The target is a nucleotidyltransferase domain-containing protein from Bacillota.

Target sequence: MNAQTNEIPQQYREDIDKALRILKAEGCTEVYLFGSLAEGRFNEGSDIDLAVKGCPKGKYYKIFGKLLMELNHSVDLIDLDRKNDFVRYIEQEGALLYVQ

The site spans a helix carrying Tyr60, Tyr61, Phe64 and Leu68, the following loop around Asn72, and a strand carrying Asp76 and Ile78. The binder is a nanobody, numbered sequentially along its chain.

Starting binder: QVQLQESGGGLVQAGGSLRLSCAASGSGIRVKIMGWYRQAPGKQRELVAHSASYGFTEYADSVKGRFTISRDNAKNTVYLQMNSLKPEDTAVYYCNAGIRRGNRRATEYWGQGTQVTVSS

None of these binders has been made or assayed, so every structure and outcome is a computed prediction. Each mutant is built on, and compared with, the best design so far, called the parent.

## Mutant 1: S51N and Y54W

In CDR2, Ser51 grazes target Tyr61, while Tyr54 packs against target Phe34, Asp76, Ile78 and Phe86. The predicted binding call for the pair is a loss. Asn51 finds no steady partner. Trp54 shifts toward target Tyr60, leaving Phe34 and Asp76, and binder Ser53 loses its hydrogen bond to Asp76. The larger ring may fit poorly, though either swap could be responsible.

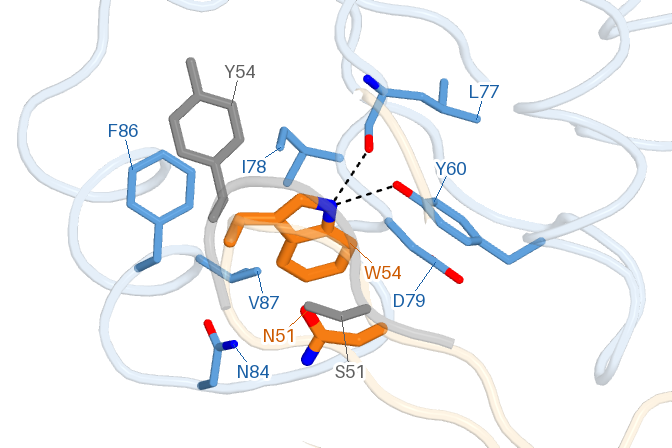
Y54W and S51N near target Tyr60, Ile78 and Phe86, with old side chains gray, new ones orange and target residues blue. The close-ups each come from a single predicted structure, whose polar contacts are dashed; the description keeps to bonds found in a majority of the models.

## Mutant 2: I33L and M34W

In CDR1, Ile33 packs against target Tyr61, Phe64 and Leu68, and Met34 has no steady target contact. These swaps may render the binder more potent than the parent, the prediction suggests. Leu33 keeps the same partners and Trp34 gains none, so the contacts do not explain the gain. Both swaps carry forward.

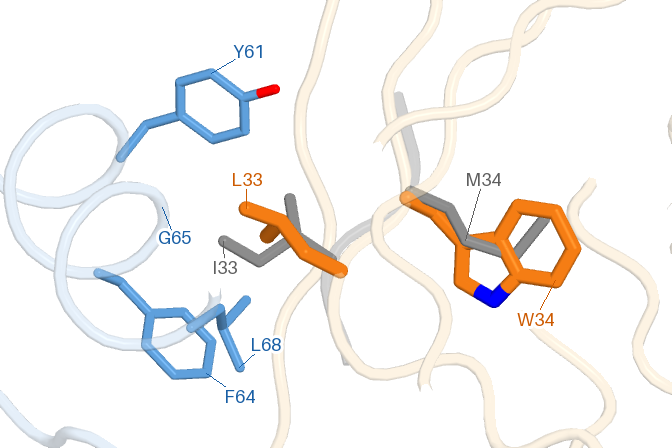
I33L and M34W near target Tyr61, Phe64 and Leu68.

## Mutant 3: L33H and H50V

Leu33 sits on that hydrophobic patch, and His50 in CDR2 touches target Tyr61. The mutant is expected to bind far less avidly than the parent. Val50 still reaches Tyr61, but His33 does not. A polar ring may suit the patch poorly, although Val50 could share the blame.

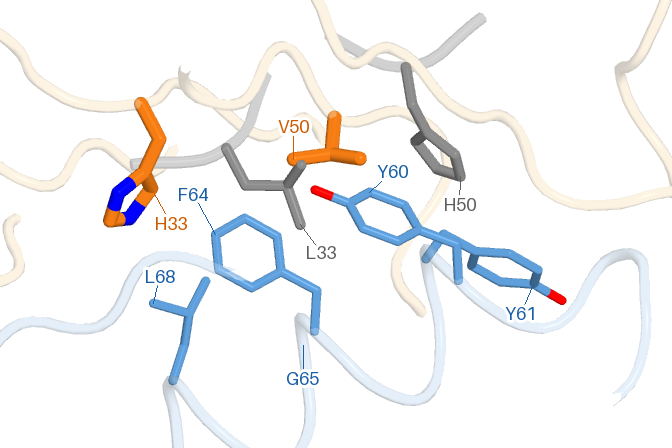
L33H and H50V near target Tyr61, Phe64 and Leu68.

## Mutant 4: R105M

Arg105 in CDR3 lies along target Met69 through Asn72, hydrogen bonding to the Glu70 backbone and to Asn72, close to the like charge of target Lys18. Judged against the parent, the R105M variant's modelled hold is much looser. Met105 retains most of the packing but no hydrogen bonds, which apparently matter more than relief from charge repulsion.

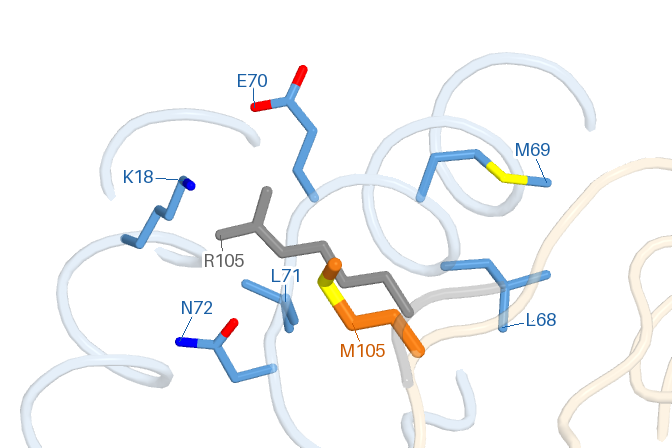
R105M beside target Lys18, Glu70 and Asn72.

## Mutant 5: R105F

An aromatic ring now replaces Arg105 and its bonds to target Glu70 and Asn72. In the model, R105F seems strongly unfavorable to binding. Phe105 touches only target Leu71 and Asn72. The end of this helix probably rewards hydrogen bond donors, which phenylalanine's side chain lacks.

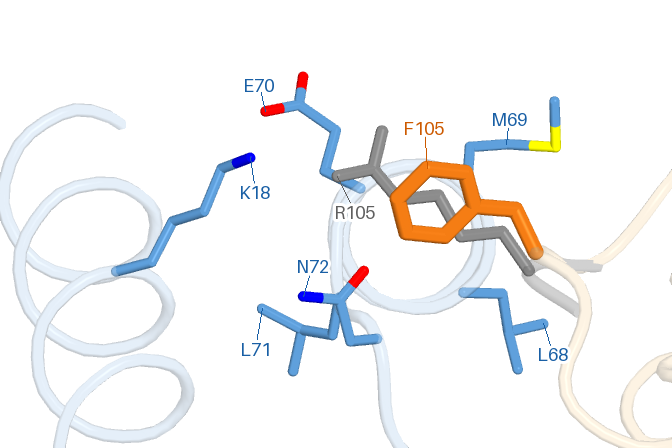
R105F beside target Glu70, Leu71 and Asn72.

## Mutant 6: Y54V and A106L

Tyr54 rests among target Phe34, Asp76, Ile78 and Phe86. Ala106 in CDR3 packs on target Leu68 and bonds to it backbone to backbone. The computed binding call is a large loss. Leu106 keeps those contacts and adds target Met69, but Val54 reaches neither phenylalanine. Lost aromatic packing is a plausible cause, though neither swap is tested alone.

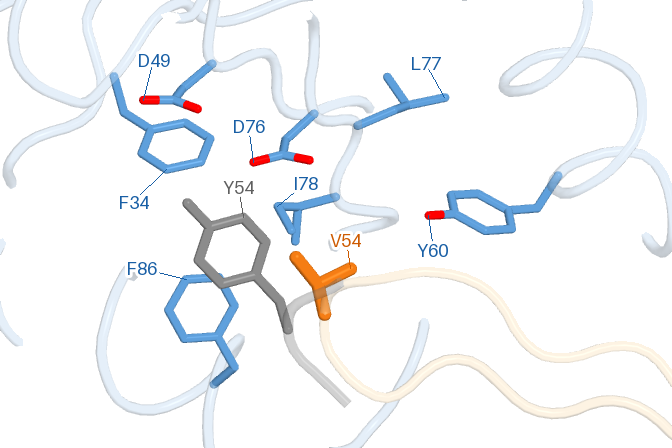
Y54V among target Phe34, Asp76, Ile78 and Phe86.

## Mutant 7: Y54M and R105E

These swaps replace Tyr54, by the target's Phe34 and Phe86, and Arg105, by its Glu70 and Asn72. They are predicted to render the binder far less potent. Met54 loses Phe34 and Asp76, Glu105 makes no steady contact, and binder Ala106 loses its backbone bond. Both regions probably suffer.

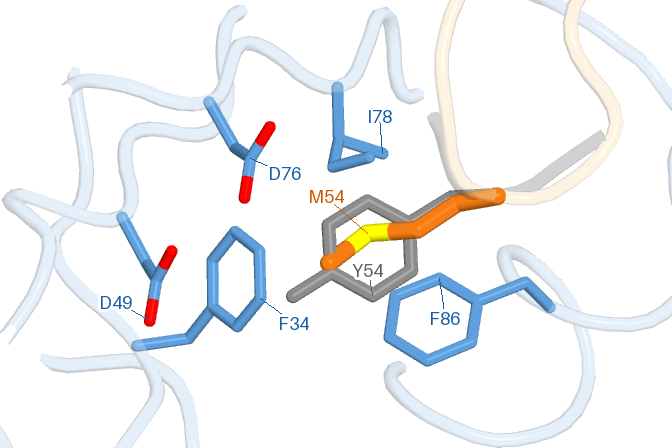
Y54M among target Phe34, Ile78 and Phe86.

## Mutant 8: G98F

Gly98 in CDR3 has no side chain and no steady target contact. The G98F mutant is expected to bind more avidly than the parent. Phe98 lies across target Tyr61, Gly65, Leu68 and Met69, while binder Gly35, Tyr37 and Leu47 also engage Tyr61. The ring likely fills the space that Gly65 leaves on the helix face, burying hydrophobic surface. G98F joins the parent.

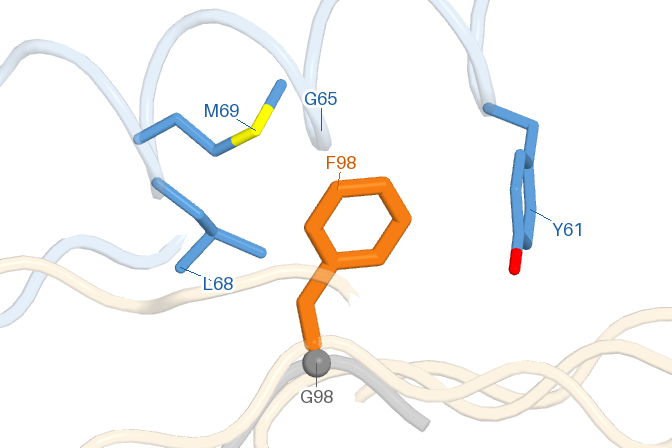
G98F against target Tyr61, Gly65, Leu68 and Met69.

## Mutant 9: K32Q and R105H

Lys32 in CDR1 forms a salt bridge with target Asp76 and contacts Ser74 and Leu68, while Arg105 bonds to target Glu70 and Asn72. The variant's predicted hold is looser than the parent's. Gln32 keeps Ser74 and Leu68 and bonds to the target's Val75 backbone, but forfeits the salt bridge. His105 touches only target Met69. Either loss could account for the result.

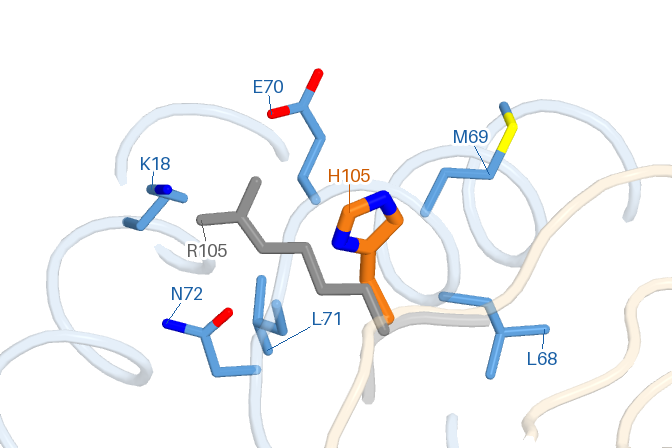
R105H near target Met69, Glu70 and Asn72.

## Mutant 10: Y54F and T57S

In this parent, Tyr54 adds a hydrogen bond with target Asp49 to its packing, and Thr57 makes a backbone hydrogen bond with target Arg82. The pair seems inconsequential for predicted binding, so the parent stays. Phe54 keeps the packing without the Asp49 bond, and Ser57 only brushes Arg82. The ring at 54 appears to matter more than its hydroxyl.

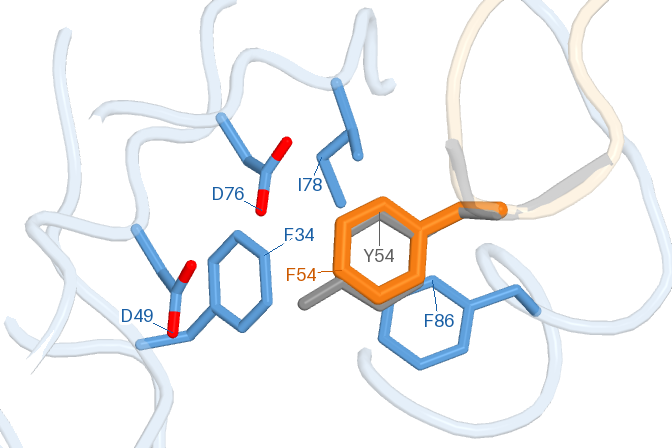
Y54F among target Phe34, Asp49, Ile78 and Phe86.

## Mutant 11: F98I and A106F

Phe98 covers the target helix from Tyr61 to Met69, and Ala106 touches target Leu68. The modelled binding call is a loss. Ile98 gives up Tyr61 and Gly65, and binder Gly35, Tyr37 and Leu47 also leave Tyr61. Phe106 adds target Met69 and Ser74 but loses the backbone bond to Leu68. Both changes may contribute.

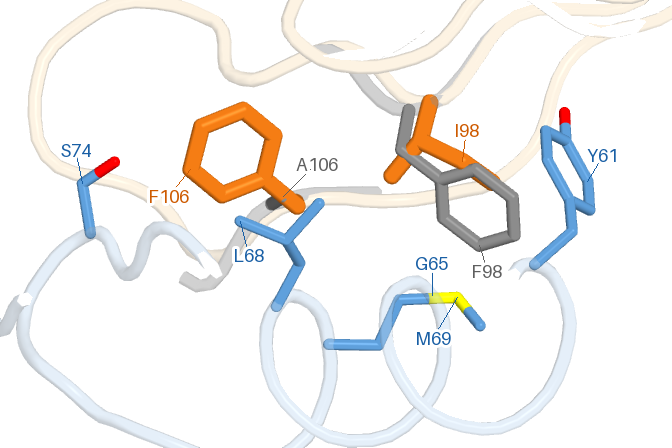
F98I and A106F near target Tyr61, Leu68 and Met69.

## Mutant 12: R105L

Arg105 both packs and hydrogen bonds around target Glu70 and Asn72. By prediction, R105L may render the binder less potent than the parent. Leu105 packs against target Glu70, Leu71 and Asn72 without bonding to them. As with methionine and phenylalanine, nonpolar contact seems an inadequate substitute.

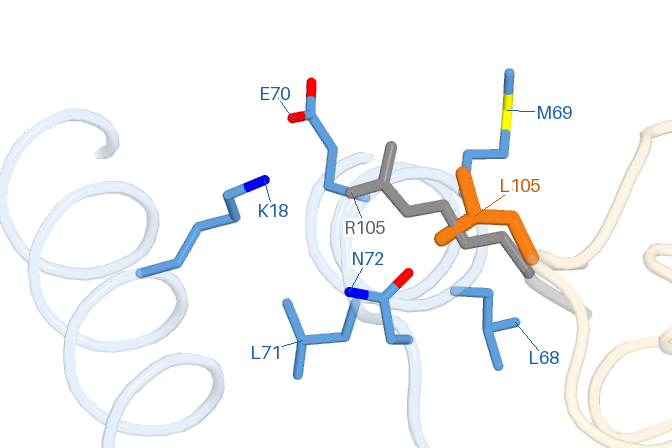
R105L beside target Glu70, Leu71 and Asn72.

## Mutant 13: R100K and A106G

Arg100 in CDR3 bonds to the target's Asn72 backbone and packs on His73 and Ser74, while Ala106 rests on target Leu68. The mutant should bind less avidly, according to the model. Lys100 bonds to the target backbone from Leu71 to His73, and Gly106 keeps its backbone bond but stops packing. The added hydrogen bonds may not repay the packing lost at both positions.

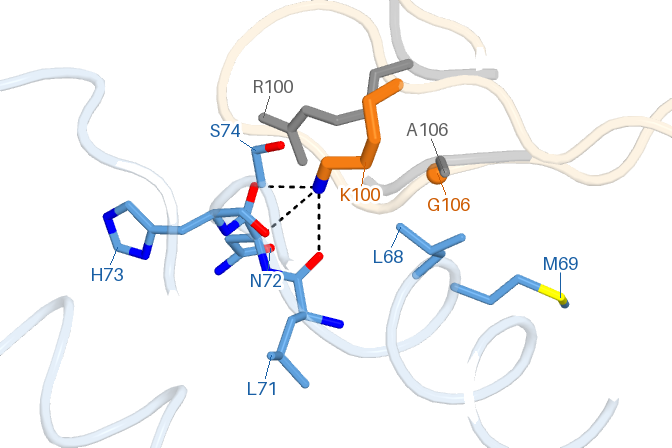
R100K and A106G near target Leu68, Asn72 and His73.

## Mutant 14: L33V and A52N

Leu33 touches target Tyr61, Phe64 and Leu68, and Ala52 in CDR2 touches target Tyr60 and Phe64. Judged against the parent, the computed hold is looser. Val33 falls short of Leu68, and Asn52 trades Phe64 for hydrogen bonds to both tyrosines. Thinner hydrophobic coverage is a likely explanation.

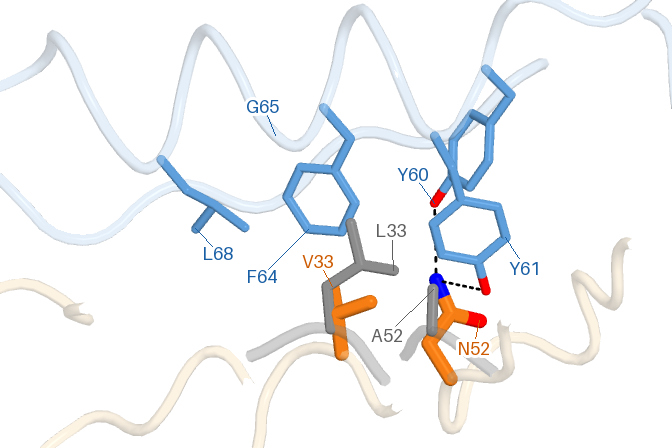
L33V and A52N near target Tyr60, Tyr61, Phe64 and Leu68.

## Mutant 15: L33F and A52V

Leu33 and Ala52, which both touch target Phe64, now become larger. The pair seems unfavorable to predicted binding. Phe33 adds target Gly65 and Val52 keeps alanine's partners, yet binder Gly35 and Tyr37 lose target Tyr61. The extra bulk may nudge neighboring residues out of place.

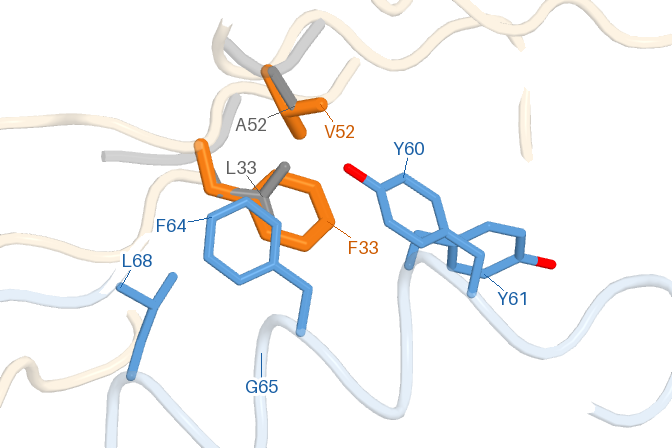
L33F and A52V near target Tyr60, Phe64 and Gly65.

## Mutant 16: G28N and H50D

Gly28 in CDR1 has no steady target contact, and His50 packs against target Tyr60 and Tyr61. The predicted binding call is a gain. Asn28 stays free of the target and Asp50 keeps only Tyr61, while binder Glu58 reaches target Tyr60 and binder Lys32 pairs with target Asp47. The benefit may be indirect and cannot be assigned to either swap. Both enter the parent.

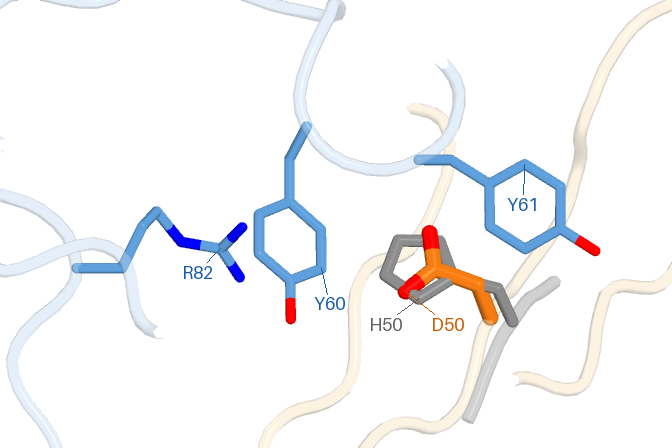
H50D near target Tyr60, Tyr61 and Arg82.

## Mutant 17: R30I

Arg30 in CDR1 forms a salt bridge with target Asp47. R30I is predicted to leave the binder about as potent as the parent, which is retained. Ile30 has no steady contact, and binder Lys32 also lets go of Asp47. Pairing with this loop aspartate appears to add little.

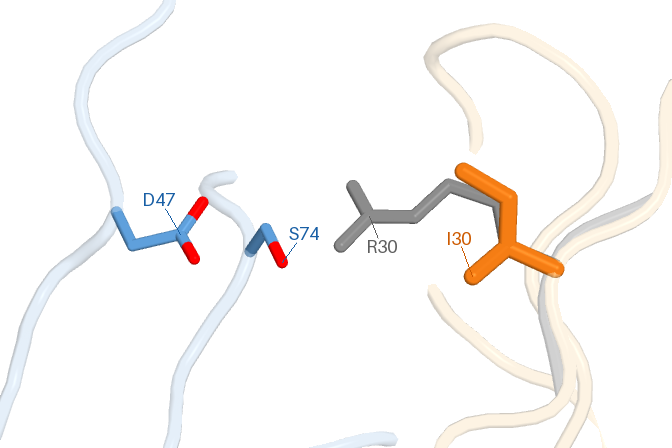
R30I near target Asp47 and Ser74.

## Mutant 18: K32L and R105D

Lys32 pairs with target Asp47 and Asp76 and contacts Ser74 and Leu68, while Arg105 bonds to target Glu70 and Asn72. The mutant is expected to bind far less avidly than the parent. Leu32 keeps only Leu68, and Asp105 hardly reaches the target. Removing positive charge and hydrogen bond donors from both positions probably explains the drop.

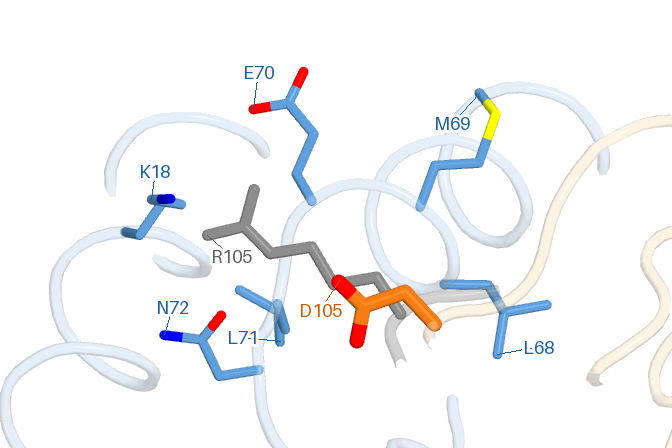
R105D near target Met69, Leu71 and Asn72.

## What the predictions favor

The best design is mutant 16, which carries G28N, I33L, M34W, H50D and G98F and is predicted to bind far better than the starting nanobody.

Final binder: QVQLQESGGGLVQAGGSLRLSCAASGSNIRVKLWGWYRQAPGKQRELVADSASYGFTEYADSVKGRFTISRDNAKNTVYLQMNSLKPEDTAVYYCNAFIRRGNRRATEYWGQGTQVTVSS

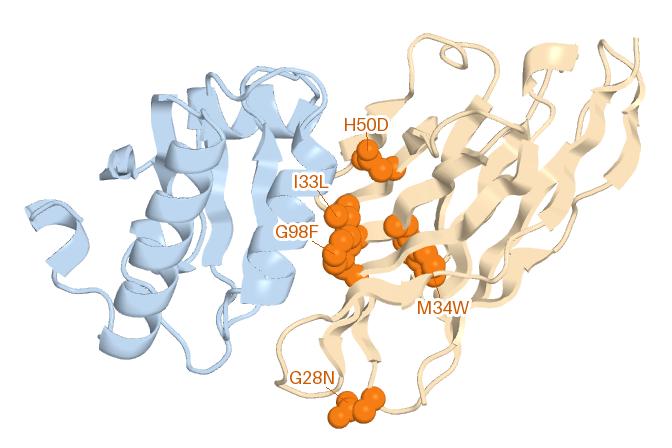
The final complex, with the target pale blue, the binder pale orange and side chains that differ from the start as orange spheres.

The predictions favor close hydrophobic coverage of the target helix around Tyr61, Phe64, Gly65 and Leu68. Binder Phe98 is the only gain traced to a single swap, and it sits alongside a medium-sized Leu33 and small Ala52 and Ala106. Binder position 54 appears to want tyrosine or phenylalanine against target Phe34, Ile78 and Phe86.

Among polar contacts, the predictions favor binder Arg105 bonding to the target's Glu70 backbone and Asn72, despite nearby Lys18. They also support keeping binder Lys32 by target Asp76 and binder Arg100 by target Asn72, though those residues change only in paired swaps. Binder Arg30 and the Tyr54 hydroxyl look dispensable.

Avoid nonpolar or acidic residues at binder position 105. On the weaker evidence of paired swaps, also avoid tryptophan or nonaromatic residues at 54, polar or resized side chains at 33 and 52, and a smaller residue at 98.